Q: The target is 2,5-diamino-6-ribosylamino-4(3H)-pyrimidinone 5'-phosphate reductase from Methanomethylovorans.

Target sequence: MEGIKVRMHNAISLDGSILHFEPDLRQFYQLSAVFNADMVLVGSNTAKTGIEMFYPAIPKEESADFIKPLDKSQHCLPWIIPDSKGILKDVLHVLRRYEHCRDIIVLLTEKTPVSYIKYLEEREYDHHVVGHDHVDLRKALELVSQRYGARTIVTDAGATLNCQLLEQRLVDEISLLVSPVIVGDISVNLFTKLHSPKGGLKLELVKQEVLENDCIWLLYRVRYEQ

Starting nanobody, numbered sequentially along the chain: EVQLVESGGRLVRTGGSLRLSCAASGFTFSSFTMGWFRQAPGKEREVVAAINLEGDVTWHADSVKGRFTISRDNAKNTVYLQMNSLKPEDTAVYYCAARGSSERLKRHVIYWGQGTQVTVSS

Here is the predicted structure of the unmutated complex.
Amino acid sequence: MEGIKVRMHNAISLDGSILHFEPDLRQFYQLSAVFNADMVLVGSNTAKTGIEMFYPAIPKEESADFIKPLDKSQHCLPWIIPDSKGILKDVLHVLRRYEHCRDIIVLLTEKTPVSYIKYLEEREYDHHVVGHDHVDLRKALELVSQRYGARTIVTDAGATLNCQLLEQRLVDEISLLVSPVIVGDISVNLFTKLHSPKGGLKLELVKQEVLENDCIWLLYRVRYEQ
Amino acid sequence: EVQLVESGGRLVRTGGSLRLSCAASGFTFSSFTMGWFRQAPGKEREVVAAINLEGDVTWHADSVKGRFTISRDNAKNTVYLQMNSLKPEDTAVYYCAARGSSERLKRHVIYWGQGTQVTVSS
């Protein structure tokens, strides 16, 4: 993957869970802010869960929601969201209004419903068809590099999207905020969907830091076998 | 060679009307969202109105809603701001802006004009 760097950034428990513990969100976002990303790659289920947690009733659309934002702060990043099935239809305006979301680029497939494409067009969301049945993540990263000049992407995703990126050799770095908690048998492991090579996927430590509240920050570079 | 050239700014009396124009060149005008911004002395630049690619959806800031109307003519590569019932607080330099994807530069861009002065006297 020429000219684009992809970093995973996740809060996990000591035993690798992304759920069932209270993450240190302040330190998580402080660490994310130091990474000079150009764009955020957001999982569609992650985005939908975030909306449901924050908005029990979806606000109505206004005329401003049908026009590409002109005055969003340079301190927020554009979001790239694979959503070939259109699960975010009728709720994208909630995300587009969010102060940390500059705008949204939606990744689609040849199987994406026409009604979703129409919904995106009417509201001036950038959207691109990249893949036939599933979003082609490699082609998607190439496209955003070429069309939007993206050089550095941070992921905001769970195990499914991140493991797909790892299996396709598309992740360059893994950033982990480790909390001093063992979740145990109800753990939802960040890497549980990874089909790795014999002996596991190898990493090289780039940086580590002991943080407040017995948290540890780890930054690894991914070493893919040839 | 991208240019946005505003024109039509001048001195008008309170209650008067004025039409601003912005001629665009050097990019595919119909592929860009257009808007008008203004900057009054000592204040930050603020968005006044915006218009989509087709010209059929518009937005106006509350301070100008009902008085100002943005429009565009894609055949002439021009965006307009019709300003009616002008008030002294409308005094500002007015800038047109274009946001879109530049195929030449391979990135999202925002282009700015150099501005046109509008002064509303009491």
């Amino acid at each position: 993957m020429e000219g684009i760097k992809v970093r995973m950034h996740n809060a996990i428990s000591l035993d690798g869970s992304i759920l069932h513990f209270e993450p240190d969100l302040r330190q998580f976002y402080q660490l994310s802010a130091v990474f000079n990303a150009d764009m955020v790659l957001v999982g569609s289920n992650t985005a939908k869960t975030g909306i449901e947690m924050f908005y029990p009733a979806i606000p109505k659309e206004e005329s401003a929601d049908f026009i590409k934002p002109l005055d969003k702060s340079q301190h927020c990043l554009p979001w790239i969201i694979p959503d070939s099935k259109g699960i975010l239809k009728d709720v994208l305006h909630v995300l587009r209004r969010y102060e940390h979301c500059r705008d949204i680029i939606v990744l689609l497939t040849e199987k994406t419903p026409v009604s979703y494409i129409k919904y995106l067009e009417e509201r001036e969301y950038d959207h691109h068809v990249v893949g036939h049945d599933h979003v082609d993540l490699r082609k998607a990263l190439e496209l955003v590099s070429q069309r939007y000049g993206a050089r550095t992407i941070v992921t905001d995703a769970g195990a499914t999207l991140n493991c797909q990126l790892l299996e396709q050799r598309l992740v360059d770095e893994i950033s982990l905020l480790v909390s001093p908690v063992i979740v145990g048998d109800i753990s939802v492991n960040l890497f549980t969907k990874l089909h790795s090579p014999k002996g596991g996927l190898k990493l090289e430590l780039v940086k580590q830091e002991v943080l407040e509240n017995d948290c540890i920050w780890l930054l690894y570079r991914v070493r893919y076998e040839q | 060679e991208v240019q946005l050239v505003e024109s039509g700014g001048r001195l008008v009396r309170t209650g008067g009307s004025l039409r601003l124009s912005c001629a665009a060149s050097g990019f595919t005008f119909s592929s860009f969202t257009m808007g008008w911004f203004r900057q009054a002395p000592g204040k930050e630049r603020e968005v006044v109105a915006a218009i989509n690619l087709e010209g059929d959806v518009t937005w106006h800031a509350d301070s100008v809603k009902g008085r100002f109307t943005i429009s565009r003519d894609n055949a002439k590569n021009t965006v307009y701001l019709q300003m009616n019932s002008l008030k002294p607080e409308d005094t500002a330099v007015y800038y047109c802006a274009a946001r879109g994807s530049s195929e030449r530069l391979k990135r999202h861009v925002i282009y700015w004009g150099q501005g046109t002065q509008v002064t509303v006297s009491s």

A: All structures and effects on binding here are computed predictions, not measurements.

Q: The first round changes the binder's asparagine 52 to arginine, in CDR2. What happens?

A: The variant underperforms in silico. Asn52 rests against the target's Glu124, whereas the arginine variant has no reliable pose. A positive charge near a glutamate looks attractive, but the long side chain may not fit here. The starting design remains the template, the best design so far, on which each change is made.

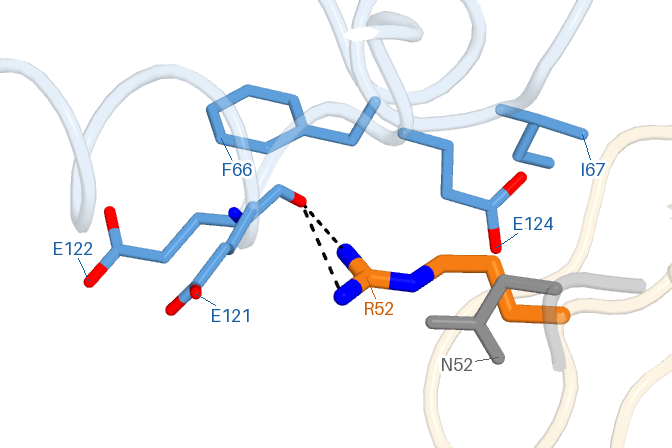
Asparagine 52 to arginine, with the old side chain gray, the new one orange and target residues, including Ile67, Glu121 and Glu124, blue. Each close-up shows one of several predicted models, with close polar atoms joined by dashes; the description keeps to bonds found in a majority of the models.

Q: What about threonine 58 to asparagine, also in CDR2?

A: The predicted effect is negative. Thr58 only grazes the target's Ser63 and Ile67, and the variant cannot be placed with confidence, so the contacts do not explain the loss.

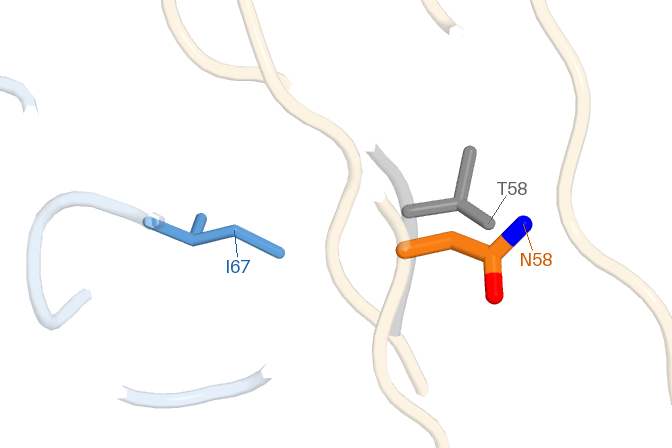
Threonine 58 to asparagine, with target residue Ile67.

Q: In CDR3, how does arginine 99 to valine fare?

A: It is predicted to impair binding. Arg99 lies against Lys68 and Leu70 in a target loop and hydrogen-bonds to the backbone of Pro69 between them. The variant's pose is uncertain, but valine is short and its side chain cannot donate a hydrogen bond, so it probably gives up much of that hold.

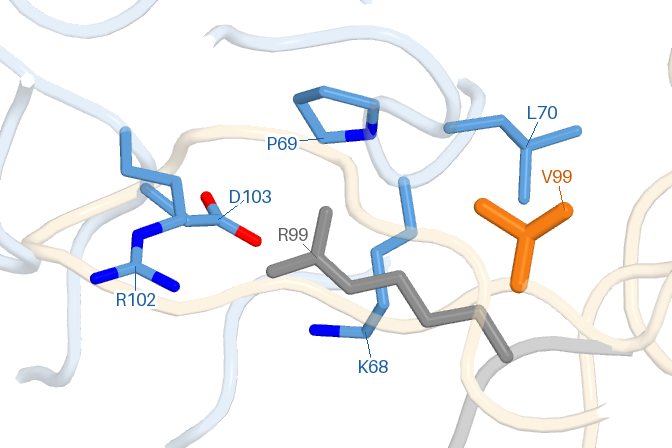
Arginine 99 to valine, overlaid on the template's pose, with target residues Lys68, Pro69 and Leu70.

Q: And leucine 53 to glutamate, in CDR2?

A: This variant is a poorer predicted binder. Leu53 hydrogen-bonds through its backbone to the target's Glu124. No dependable pose emerges with glutamate, though repulsion between two neighbouring carboxylates is a plausible cause.

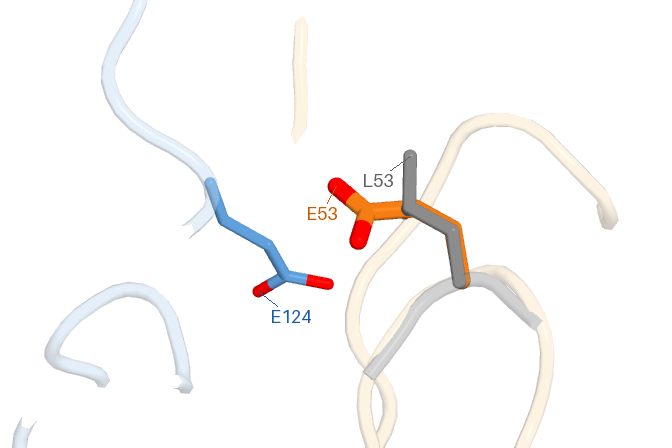
Leucine 53 to glutamate, overlaid on the template's pose, with target residue Glu124.

Q: What does arginine 99 to tyrosine do?

A: The variant is predicted to bind more weakly, and its placement is unclear. Tyrosine is large and can donate a hydrogen bond, but its rigid ring may be unable to follow arginine's path along the target's Lys68 and Leu70 to the Pro69 backbone. Like valine, it also lacks the positive charge.

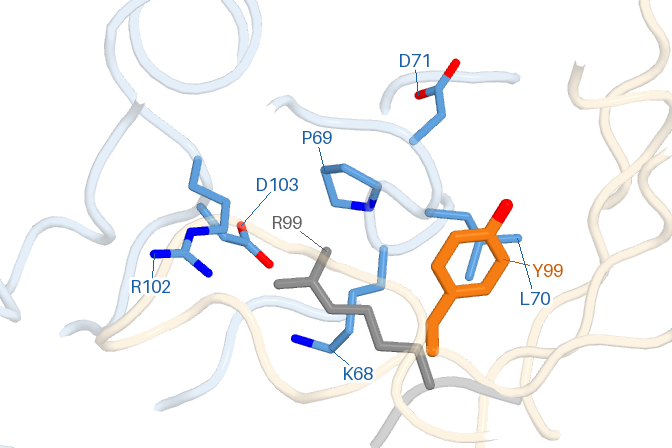
Arginine 99 to tyrosine, overlaid on the template's pose, with target residues Lys68, Pro69, Leu70 and Asp103.

Q: In CDR1, what comes of threonine 33 to serine?

A: It underperforms in silico. Thr33 nestles against the target's Lys68 and Leu70 and hydrogen-bonds to Glu124. Serine keeps the hydroxyl but lacks the methyl group, which suggests that this small piece of packing matters, although there is no trustworthy pose to confirm it.

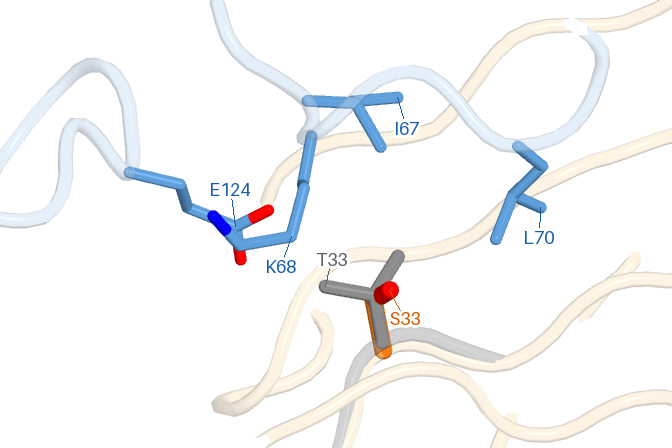
Threonine 33 to serine, overlaid on the template's pose, with target residues Lys68, Leu70 and Glu124.

Q: How does leucine 53 to asparagine compare with the template?

A: Its predicted effect is negative. Leu53's bond to the target's Glu124 uses the backbone, which asparagine also offers, and the variant has no settled pose to show what differs. Asparagine is neutral, so charge repulsion cannot account for both losses at this position. Giving up leucine's nonpolar bulk may contribute to each.

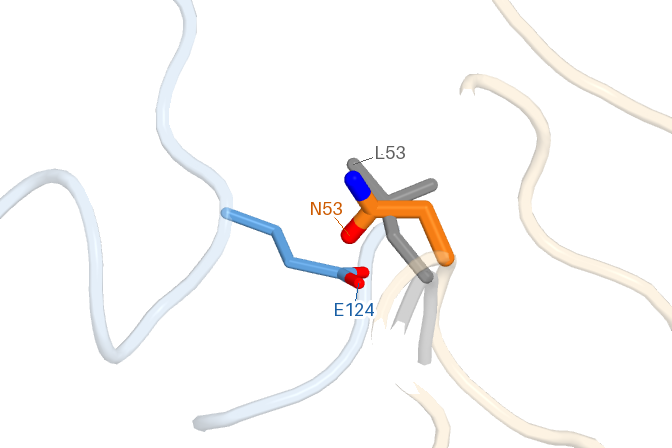
Leucine 53 to asparagine, overlaid on the template's pose, with target residue Glu124.

Q: This round changes threonine 58 to tyrosine. What is the result?

A: The change is predicted to impair binding. Thr58's faint contact with the target's Ser63 and Ile67 again offers little explanation, and the new pose is uncertain. Since asparagine also loses, the branched threonine may help support the binder's own strand.

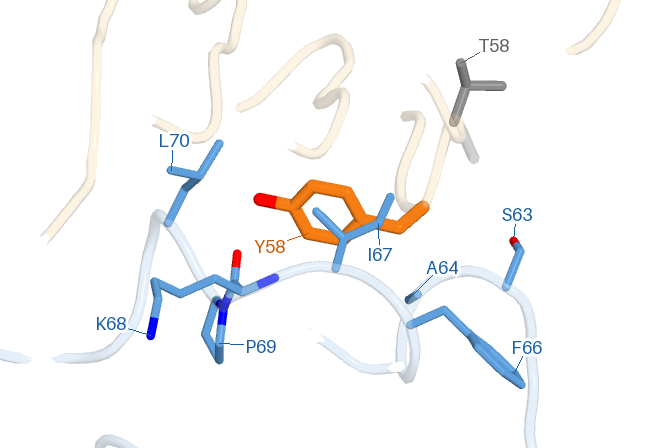
Threonine 58 to tyrosine, overlaid on the template's pose, with target residues Ser63, Ala64 and Ile67.

Q: What about alanine 50 to tyrosine, at the start of CDR2?

A: That gives a poorer predicted binder. Ala50's methyl group already meets the target's Ile67, so an aromatic ring probably crowds the spot. The variant cannot be positioned reliably on the target.

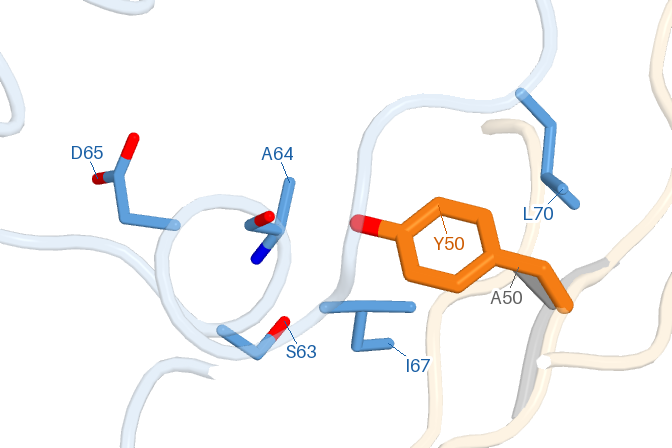
Alanine 50 to tyrosine, overlaid on the template's pose, with target residues Ala64, Ile67 and Leu70.

Q: And threonine 33 to lysine?

A: Binding is predicted to be weaker, with no clear pose. Lysine could in principle pair with the target's Glu124, but it would bring length and positive charge to where Thr33 fits against Lys68 and Leu70. Together with serine, it suggests that this site suits threonine's compact shape. The template is still the starting design.

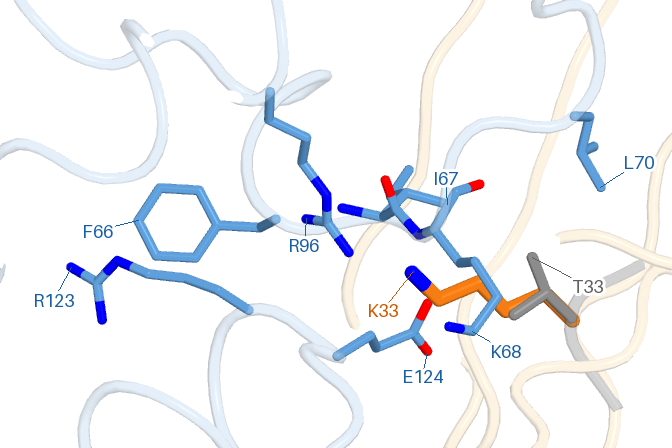
Threonine 33 to lysine, overlaid on the template's pose, with target residues Lys68, Leu70 and Glu124.

Q: What happens with leucine 53 to arginine?

A: It outperforms the template in silico by a wide margin. Arg53 keeps the backbone hydrogen bond to the target's Glu124, and now also lies against that residue and forms a salt bridge with it. A long stem with a positive tip seems to suit this acidic site, and neither glutamate nor asparagine supplies that combination. Elsewhere, the binder's His108 gains contact with the target's Lys68, while the binder's Glu103 loses its salt bridge to the target's Arg147. This variant becomes the template.

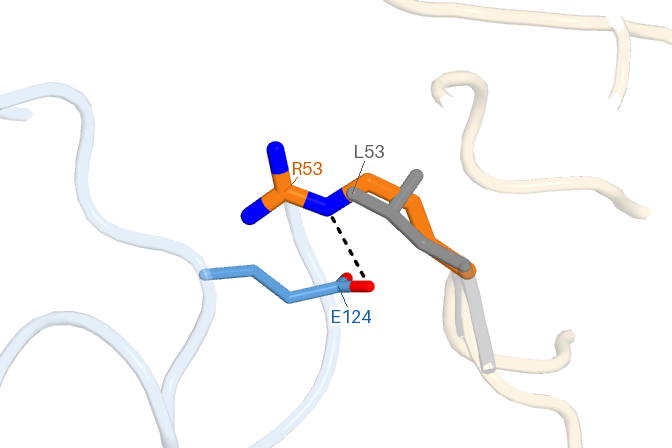
Leucine 53 to arginine, with target residue Glu124.

Q: How does serine 101 to tyrosine fare, in CDR3?

A: It is predicted to improve binding. Ser101 only brushes the target's Asp126 and Tyr148, whereas Tyr101 leans on Arg147 in a target helix. The broad ring probably covers surface that serine cannot reach.

Other contacts shift too. The binder's His108 leaves the target's Lys68, presses against Arg147 and hydrogen-bonds to Tyr148, while the binder's Arg99 loses its bond to the target's Pro69 backbone. Tyr101 joins Arg53 in the template.

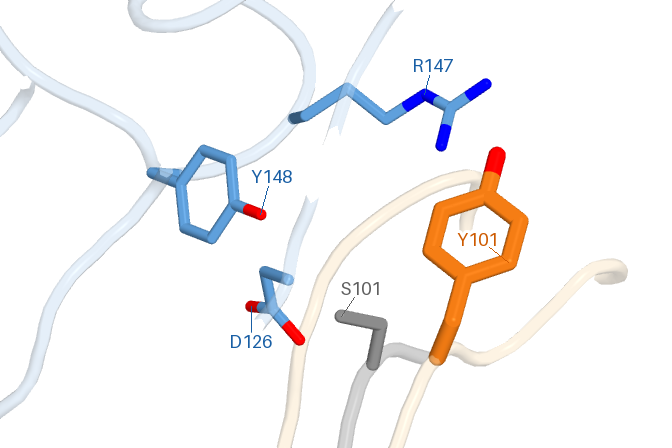
Serine 101 to tyrosine, with target residues Asp126, Arg147 and Tyr148.

Q: What does glycine 35 to methionine do, in CDR1?

A: The predicted effect is strongly negative. Gly35 just reaches the target's Leu70, and the methionine variant has no credible pose. Glycine's lack of a side chain may leave room for that leucine or for nearby binder residues, so light contact need not mean spare space. The template keeps Gly35.

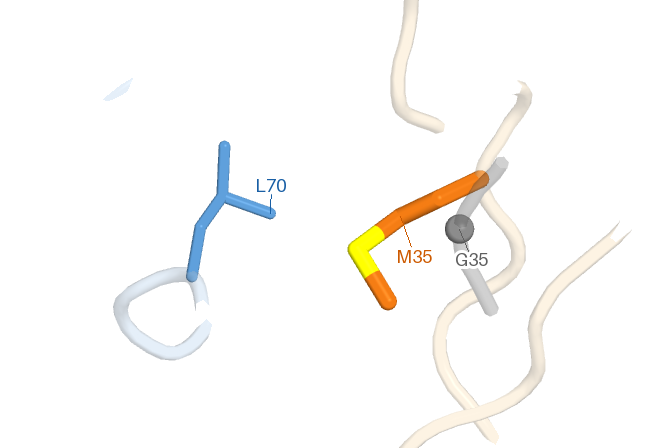
Glycine 35 to methionine, with target residue Leu70.

Q: And histidine 108 to aspartate, in CDR3?

A: This variant is predicted to bind more tightly. His108 hydrogen-bonds to the target's Asp126 and Tyr148, pairs backbone to backbone with Arg147, and sits against both Arg147 and Tyr148. Asp108 makes no consistent contact with the target, so its own contacts do not explain the gain.

However, the binder's Tyr101 now hydrogen-bonds to the target's Arg147 backbone and rests on Tyr148, and the binder's Arg99 recovers its bond to the target's Pro69 backbone. Replacing histidine may let CDR3 settle more favorably. Asp108 is carried into the template.

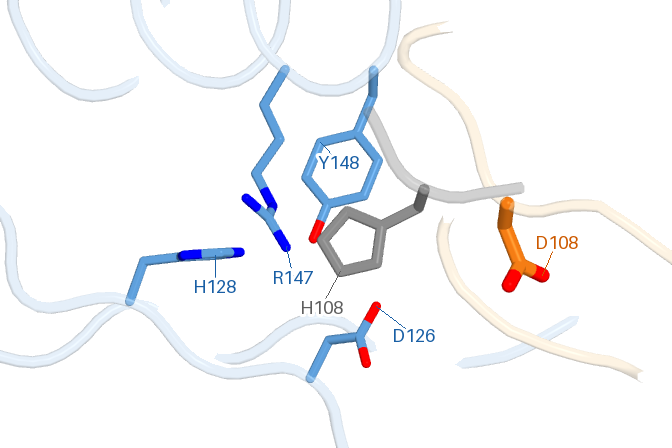
Histidine 108 to aspartate, with target residues Asp126, Arg147 and Tyr148.

Q: What comes of arginine 53 to phenylalanine?

A: It underperforms the template in silico. Phe53 keeps the backbone hydrogen bond and the packing with the target's Glu124, and adds contact with Lys68, but the salt bridge is gone. The extra packing apparently does not make up for the lost charge pair, and Arg53 stays.

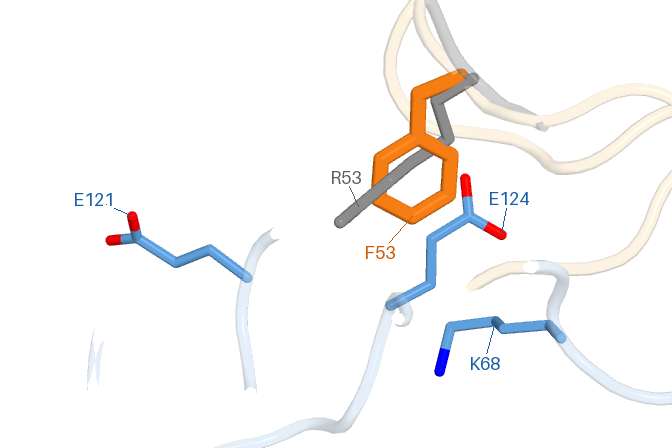
Arginine 53 to phenylalanine, with target residues Lys68, Glu121 and Glu124.

Q: Which design ranks highest overall?

A: The one combining leucine 53 to arginine, serine 101 to tyrosine and histidine 108 to aspartate. It is a far better predicted binder than the start, and its interface is modelled with confidence.

Its sequence: EVQLVESGGRLVRTGGSLRLSCAASGFTFSSFTMGWFRQAPGKEREVVAAINREGDVTWHADSVKGRFTISRDNAKNTVYLQMNSLKPEDTAVYYCAARGYSERLKRDVIYWGQGTQVTVSS

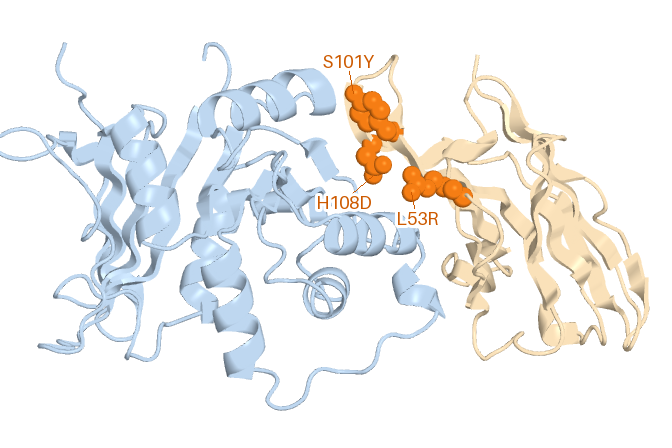
The final complex, with the target pale blue, the binder pale orange and side chains that differ from the start as orange spheres.

Q: What does this target want from a binder?

A: The predictions favor contact with three neighbouring sites. At the target's Glu124, they favor the long, positive arginine at binder position 53, supported by the compact, polar Asn52 and Thr33.

Along the target's loop from Ile67 to Asp71, they favor a close fit from the binder's Thr33, Gly35 and Ala50, plus the reach of Arg99. In the final model that arginine bonds to the target's Pro69 backbone and forms a salt bridge with Asp103, despite lying near the positive Lys68. The binder's nonpolar Phe37, Val47 and Val57 also line this loop, and its Trp59 meets the target's Ala64, though these positions are untested.

At the target's Arg147 and Tyr148, they favor tyrosine at binder position 101, which offers both packing and a hydrogen bond. Alongside it, aspartate ranks above histidine at 108 despite making less contact.

The predictions disfavor bulky replacements at binder positions 35, 50 and 52, acidic or neutral residues in place of Arg53, and the tested substitutes for Thr33, Thr58 and Arg99. A nearby opposite charge is not enough by itself: positions 33, 52 and 53 all touch the target's Glu124, yet the positive side chains tried are predicted to improve binding only at 53.